An arginine juts from a helix at this site, offering a positive charge beside a patch of hydrophobic side chains. The target is a limonene-1,2-epoxide hydrolase domain-containing protein from Actinomycetota, and the binder is a nanobody. All structures here were modeled, so every binding effect is a prediction rather than a measurement.

Target: MDEQLVAENAAVVRRVCEAWAVMDRDEFHRLFDPDVDYRNIPIEGDRHLGPDAVHDILYRFAQAWDVTLRVDHLVADERSVLTERTERFVHRAGQRDSFELPVMGAFELQDGRITRWRDYFERSHLRLR

Starting nanobody: QVQLQESGGGLVQAGGSLRLSCAASRSLDDIDEINWYRQPPGMQRELVATINFLGLTDYADSVKGRFTISRDRARNTVYLQMNSLKPEDTGVYYCNAERYSLSRKKLYSYWGQGTQVTVSS

Folding the sequences together gives this model.
Amino acid sequence: MDEQLVAENAAVVRRVCEAWAVMDRDEFHRLFDPDVDYRNIPIEGDRHLGPDAVHDILYRFAQAWDVTLRVDHLVADERSVLTERTERFVHRAGQRDSFELPVMGAFELQDGRITRWRDYFERSHLRLR
Amino acid sequence: QVQLQESGGGLVQAGGSLRLSCAASRSLDDIDEINWYRQPPGMQRELVATINFLGLTDYADSVKGRFTISRDRARNTVYLQMNSLKPEDTGVYYCNAERYSLSRKKLYSYWGQGTQVTVSS
């Protein structure tokens, strides 16, 4: 096992999870493969293809909600990173209750770039309001 | 800057069905939530159903299992299918769209004019 490659994969995923809100679009293009496939699995039909689509959906969440992510556990190998995360949503206008969403994420990487990202969570815990 | 127009209201017998439509003047892709509210006679307006930008839905307890909110993105239209209607469902139904602008730190809320629904015994 190439321990430096494993550490680099873990660092890419941790950067995205913890710092996406300060990453510009060029950094999204550096960290995500041009053909990246991101899905929120509990949401039927949800699919975001390419780094721009990934950027756009993350920032779409951030429009109405201040979203912070804590990586609770992370396991990596030469091709994959698995995360257990706690995501906290605070409504910026104060008109909706704050909530936390436990999320399991599965990431695949190639050449230091994320090629696939799938998030798993309990759908009823993702508050609409 | 978003105009909403409800239609499909009317008079219906208890146990009947109606489908309300909310047509938007432009794409709703930047809208965070689209809601149906109703105002029963002499009462305050109350939330009935919501659909967010992810397509996730939620309903007031009083209408769960009877009402369904849905969206046609190509037609910029949101629907409320109302089945098994009861006299207590009588009221003016309003479509509402909400968008938060991070750059302006402001919640934008747009309302339609309303459509009357009357459920007779």

Numbering is sequential along each chain, without an antibody scheme. Each candidate was built on and compared with the best design so far, the incumbent.

E33W+L102I changed the binder's E33 in CDR1, salt-bridged to target R96, and L102 in CDR3, which lay against target Q63 and R92 and made a backbone hydrogen bond with Q63. The predicted effect was strongly negative. No reliable pose emerged. Tryptophan cannot keep that salt bridge, but either edit could have been responsible.

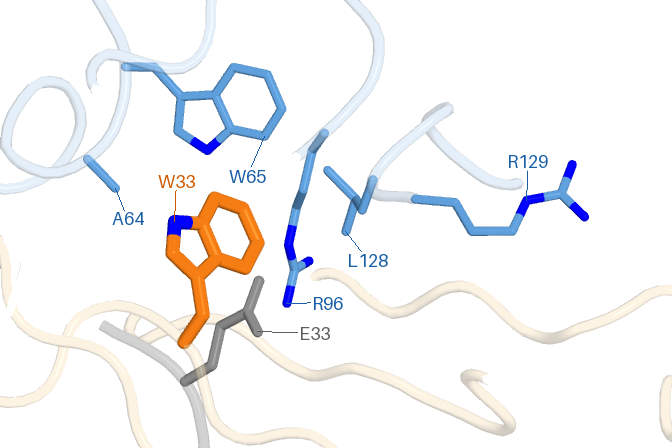
E33W near target R96, with the old side chain gray, the new one orange and target residues blue. Dashes in these pictures mark polar contacts in a single prediction; a bond that most other predictions lack is treated as absent in the text.

D30Y+D58L replaced two aspartates: D30 in CDR1 grazed target R60, and D58 in CDR2 rested on target L128. This candidate was a poorer predicted binder, with no dependable placement. Both edits traded charge for hydrophobic bulk, and their effects could not be separated.

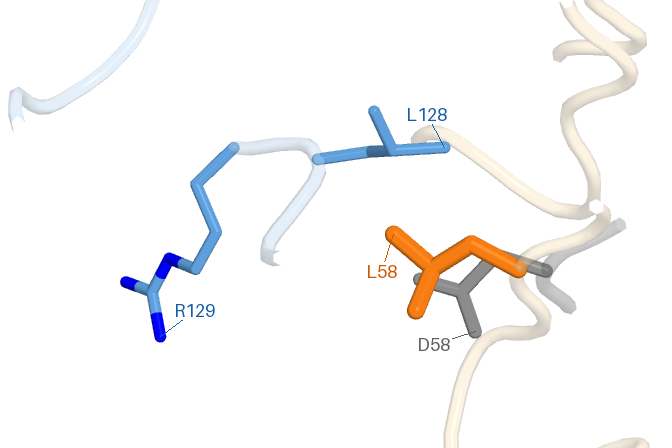
D58L beside target L128 and R129.

D32S removed the CDR1 carboxylate that paired with target R60. The predicted effect was negative. Serine sat against target A64, and although the binder gained hydrogen bonds to target H91 and R96, its E98 lost a salt bridge to R96. A short, neutral side chain probably could not replace the charge pairing with R60.

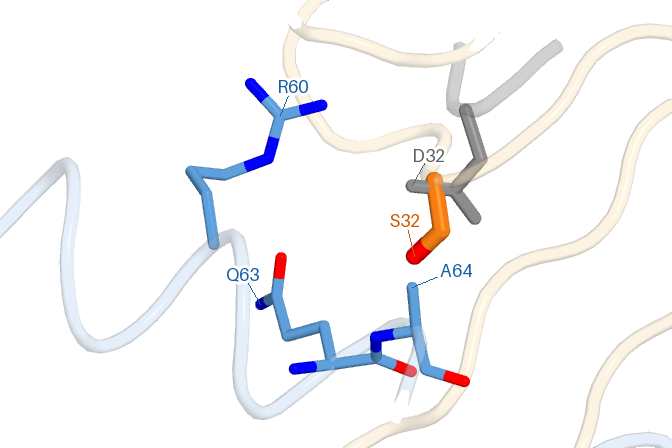
D32S with target R60, Q63 and A64.

T50N+L102T altered T50 in CDR2, which contacted target L128 and R129, along with L102, the neighbor of target Q63 and R92. The result was a much poorer predicted binder whose pose was uncertain. Both replacements were more polar and may have weakened packing, though neither was tested alone.

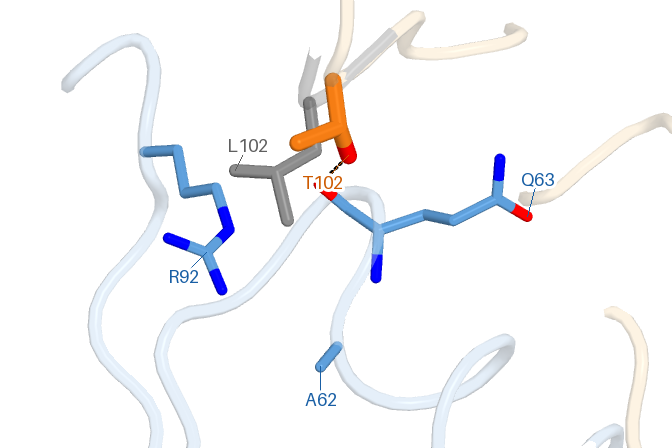
L102T near target A62, Q63 and R92.

D32W put a large aromatic ring in place of the aspartate bridging to target R60. Its predicted effect was strongly negative, and the model could not place the binder with confidence. As with serine, the charge was gone, and the added bulk may explain the larger penalty.

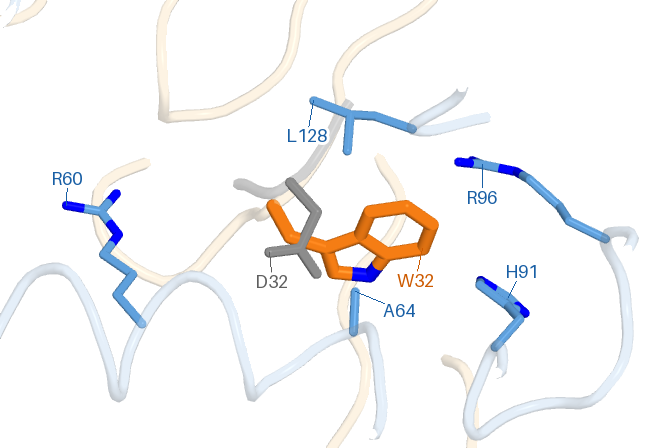
D32W with target R60, A64 and R96.

S101D added a charge at a CDR3 position that only brushed target Q63. The predicted effect was neutral, and the incumbent stayed. Aspartate was just as peripheral, which likely explains the indifference, while a few contacts around target L128 and R129 were exchanged for others.

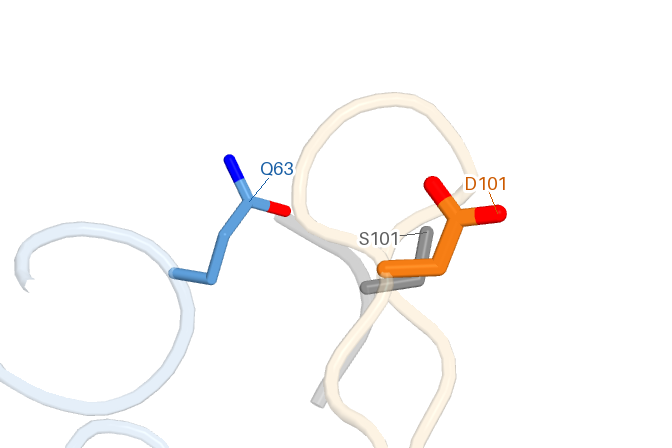
S101D beside target Q63.

L56N changed a CDR2 leucine nestled among target I43, R123, L126 and L128. This was a far poorer predicted binder, lacking a trustworthy pose. An amide of similar size probably could not satisfy its hydrogen bonds in such greasy surroundings.

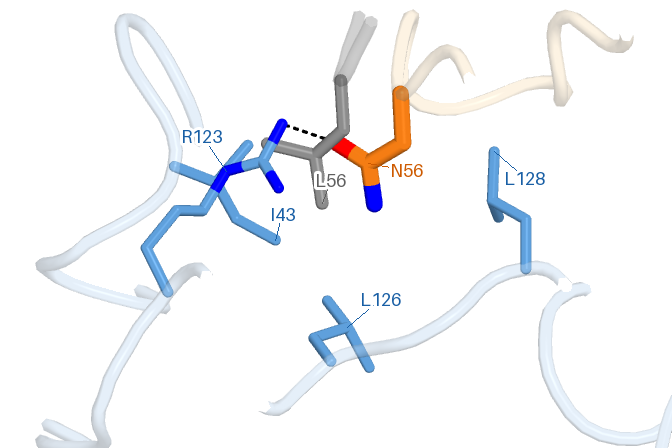
L56N among target I43, R123, L126 and L128.

L102K again changed the CDR3 leucine that contacted target Q63 and R92. The predicted effect was positive, and this candidate became the incumbent. Lysine still lay along R92, but it lost the backbone hydrogen bond to Q63 and brought two positive charges close together. These contacts did not explain the gain.

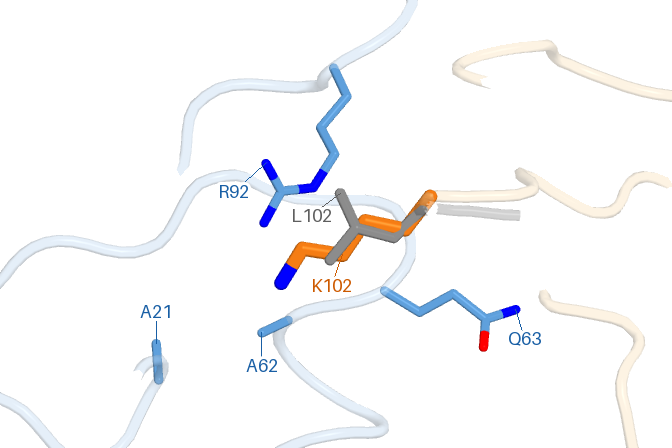
L102K with target Q63 and R92.

L56A shortened the CDR2 leucine, which in the new incumbent leaned on target R123 and L126. The candidate was a poorer predicted binder. Alanine scarcely reached R123, and the binder's L107 slipped off target A93. Together with the asparagine result, this suggested that position 56 needed size as well as hydrophobicity.

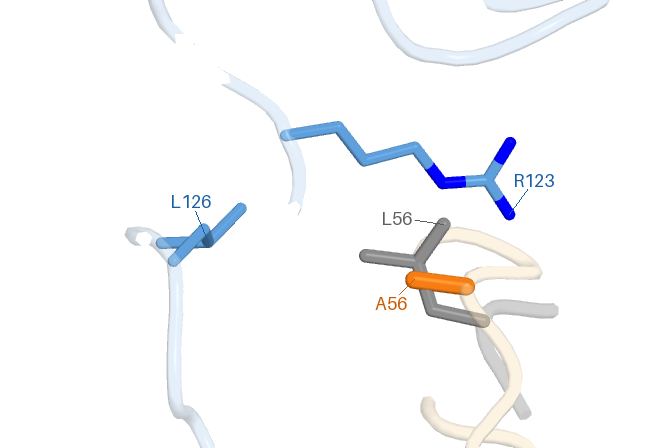
L56A near target R123 and L126.

D29E+L107V lengthened D29 in CDR1, then at the fringe of target R60, and shortened L107 in CDR3, which rested on target A93. The predicted effect was negative. E29 made a backbone hydrogen bond to R60, whereas V107 hardly met A93. Elsewhere, gains included packing on target I57, and losses included the salt bridge from binder E33 to target R129. Lost packing may have mattered, but neither edit could be singled out.

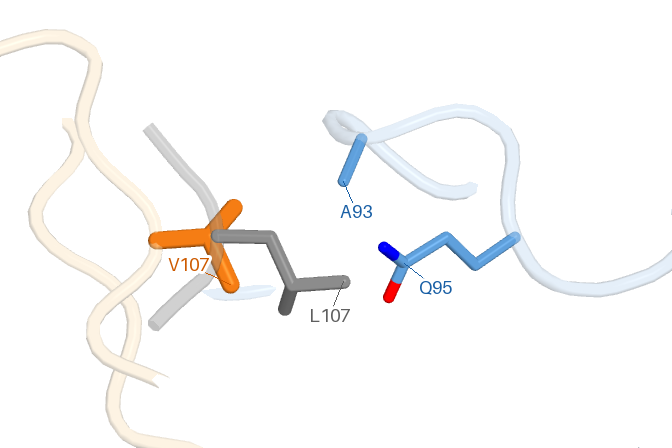
L107V with target A93 and Q95.

Y100L replaced a CDR3 tyrosine that lay across target A64, R92 and A93, with a backbone hydrogen bond to Q63. A much poorer predicted binder resulted, and no convincing pose was found. Leucine presumably could not cover that surface as a broad, flat ring did.

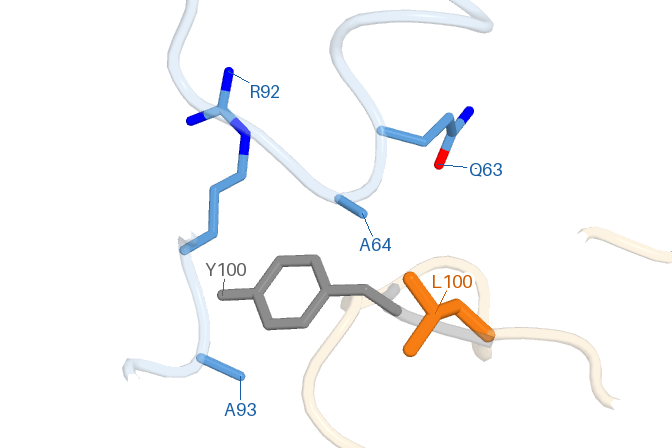
Y100L among target Q63, A64, R92 and A93.

N52L changed a CDR2 asparagine that made only glancing contact with target L128. This was a better predicted binder and took over as incumbent, retaining L102K. The pose shifted, with L52 settling against target W65, F99 and L126. The binder's L56 reached F99 too, and its G55 made a backbone hydrogen bond to target R123, while contacts with R129 were lost. Leucine likely engaged a hydrophobic patch that the amide had left unused.

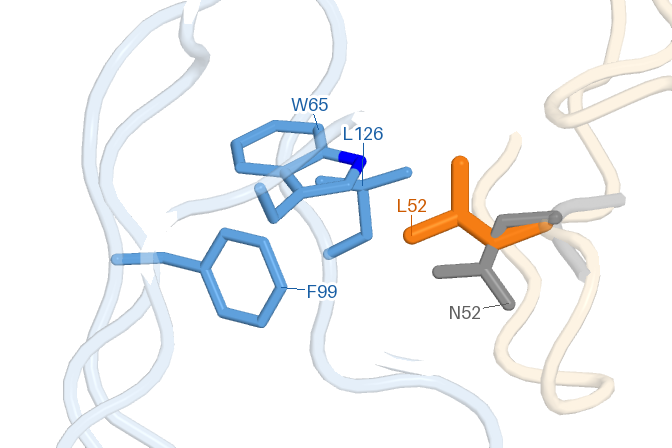
N52L with target W65, F99 and L126, the old binder laid onto the new pose.

F53M swapped out the CDR2 ring seated on target I57, R60 and F61. The predicted effect was negative. Methionine kept R60 and F61 but lost I57. The binder's L54 gained target F121, while its T57 lost a hydrogen bond to target S124. A flexible chain probably covered this helix face less well than a rigid ring.

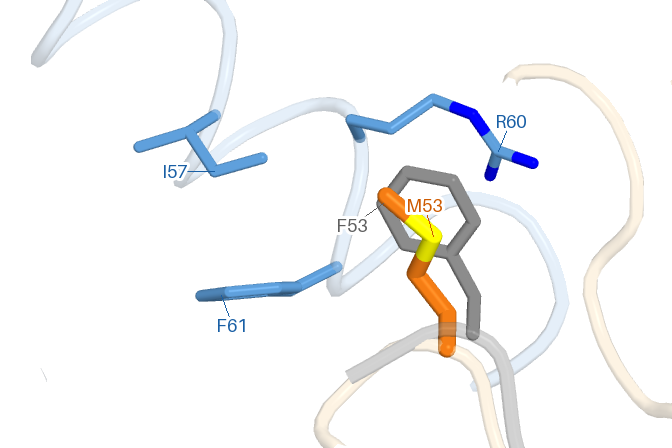
F53M against target I57, R60 and F61.

L56I changed the branching of the leucine now surrounded by target F99, L101, F121 and R123. It gave a far poorer predicted binder. Isoleucine contacted only L126, and the hydrogen bond from binder T57 to target S124 disappeared. Since volume and hydrophobicity were nearly unchanged, leucine's shape appeared to matter too.

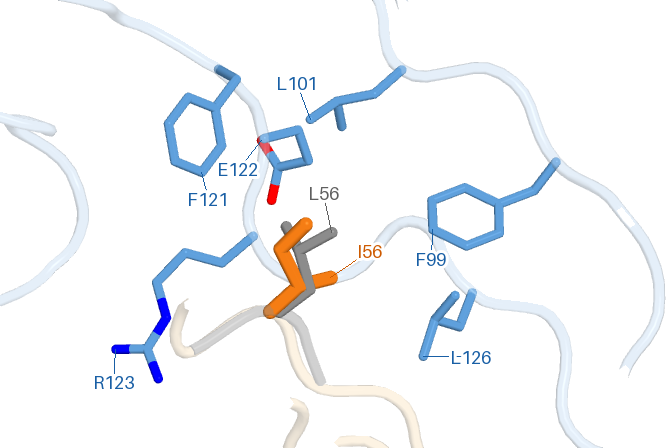
L56I with target F99, L101, F121, R123 and L126.

I31L+D58S changed I31 in CDR1, whose backbone bonded to target R60, and D58, which lay on target L126 and L128 and hydrogen-bonded to the L128 backbone. The predicted effect was positive, making this the incumbent. L31 kept its bond, and S58 bonded to the backbones of both leucines. The binder's framework D61 gained a salt bridge to target R127, though T57 lost target S124. A small hydroxyl may have suited this loop better than a carboxylate, but the credit belonged to the pair.

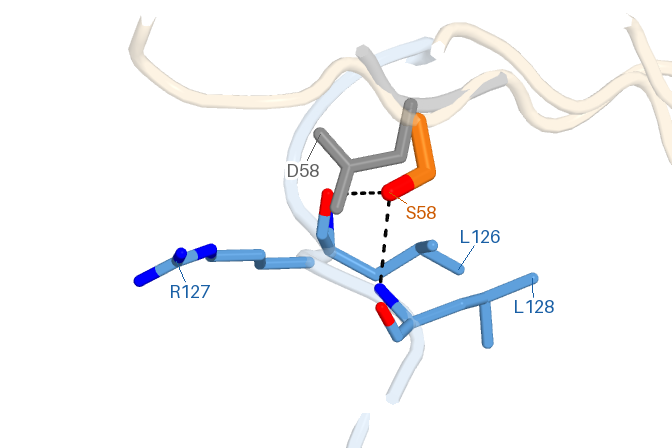
D58S beside target L126, R127 and L128.

The best design overall carried I31L+N52L+D58S+L102K. It was a far better predicted binder than the start, with a confidently modeled interface.

Final nanobody: QVQLQESGGGLVQAGGSLRLSCAASRSLDDLDEINWYRQPPGMQRELVATILFLGLTSYADSVKGRFTISRDRARNTVYLQMNSLKPEDTGVYYCNAERYSKSRKKLYSYWGQGTQVTVSS

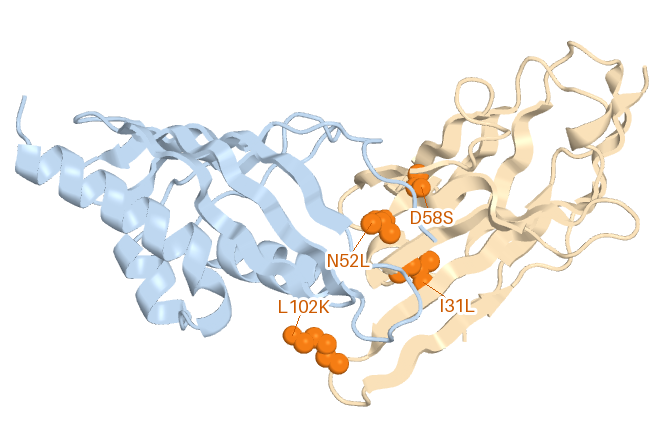
The final complex, target pale blue and binder pale orange, with side chains that differ from the start as orange spheres.

For this target, the predictions favored a hydrophobic CDR2: leucine at 52 against target W65 and F99, phenylalanine at 53 on target I57, R60 and F61, and leucine at 56 among target F99, L101, F121, R123 and L126. Around that core, they favored aspartate at 32 to pair with target R60 and tyrosine at 100 across target A64, R92 and A93. Lysine at 102 was preferred for unclear reasons, and serine at 58 was supported only together with leucine at 31. Position 101 tolerated aspartate.

The predictions argued against removing the charge at 32, replacing the rings at 53 or 100 with nonaromatic chains, and making 56 smaller, polar or beta-branched.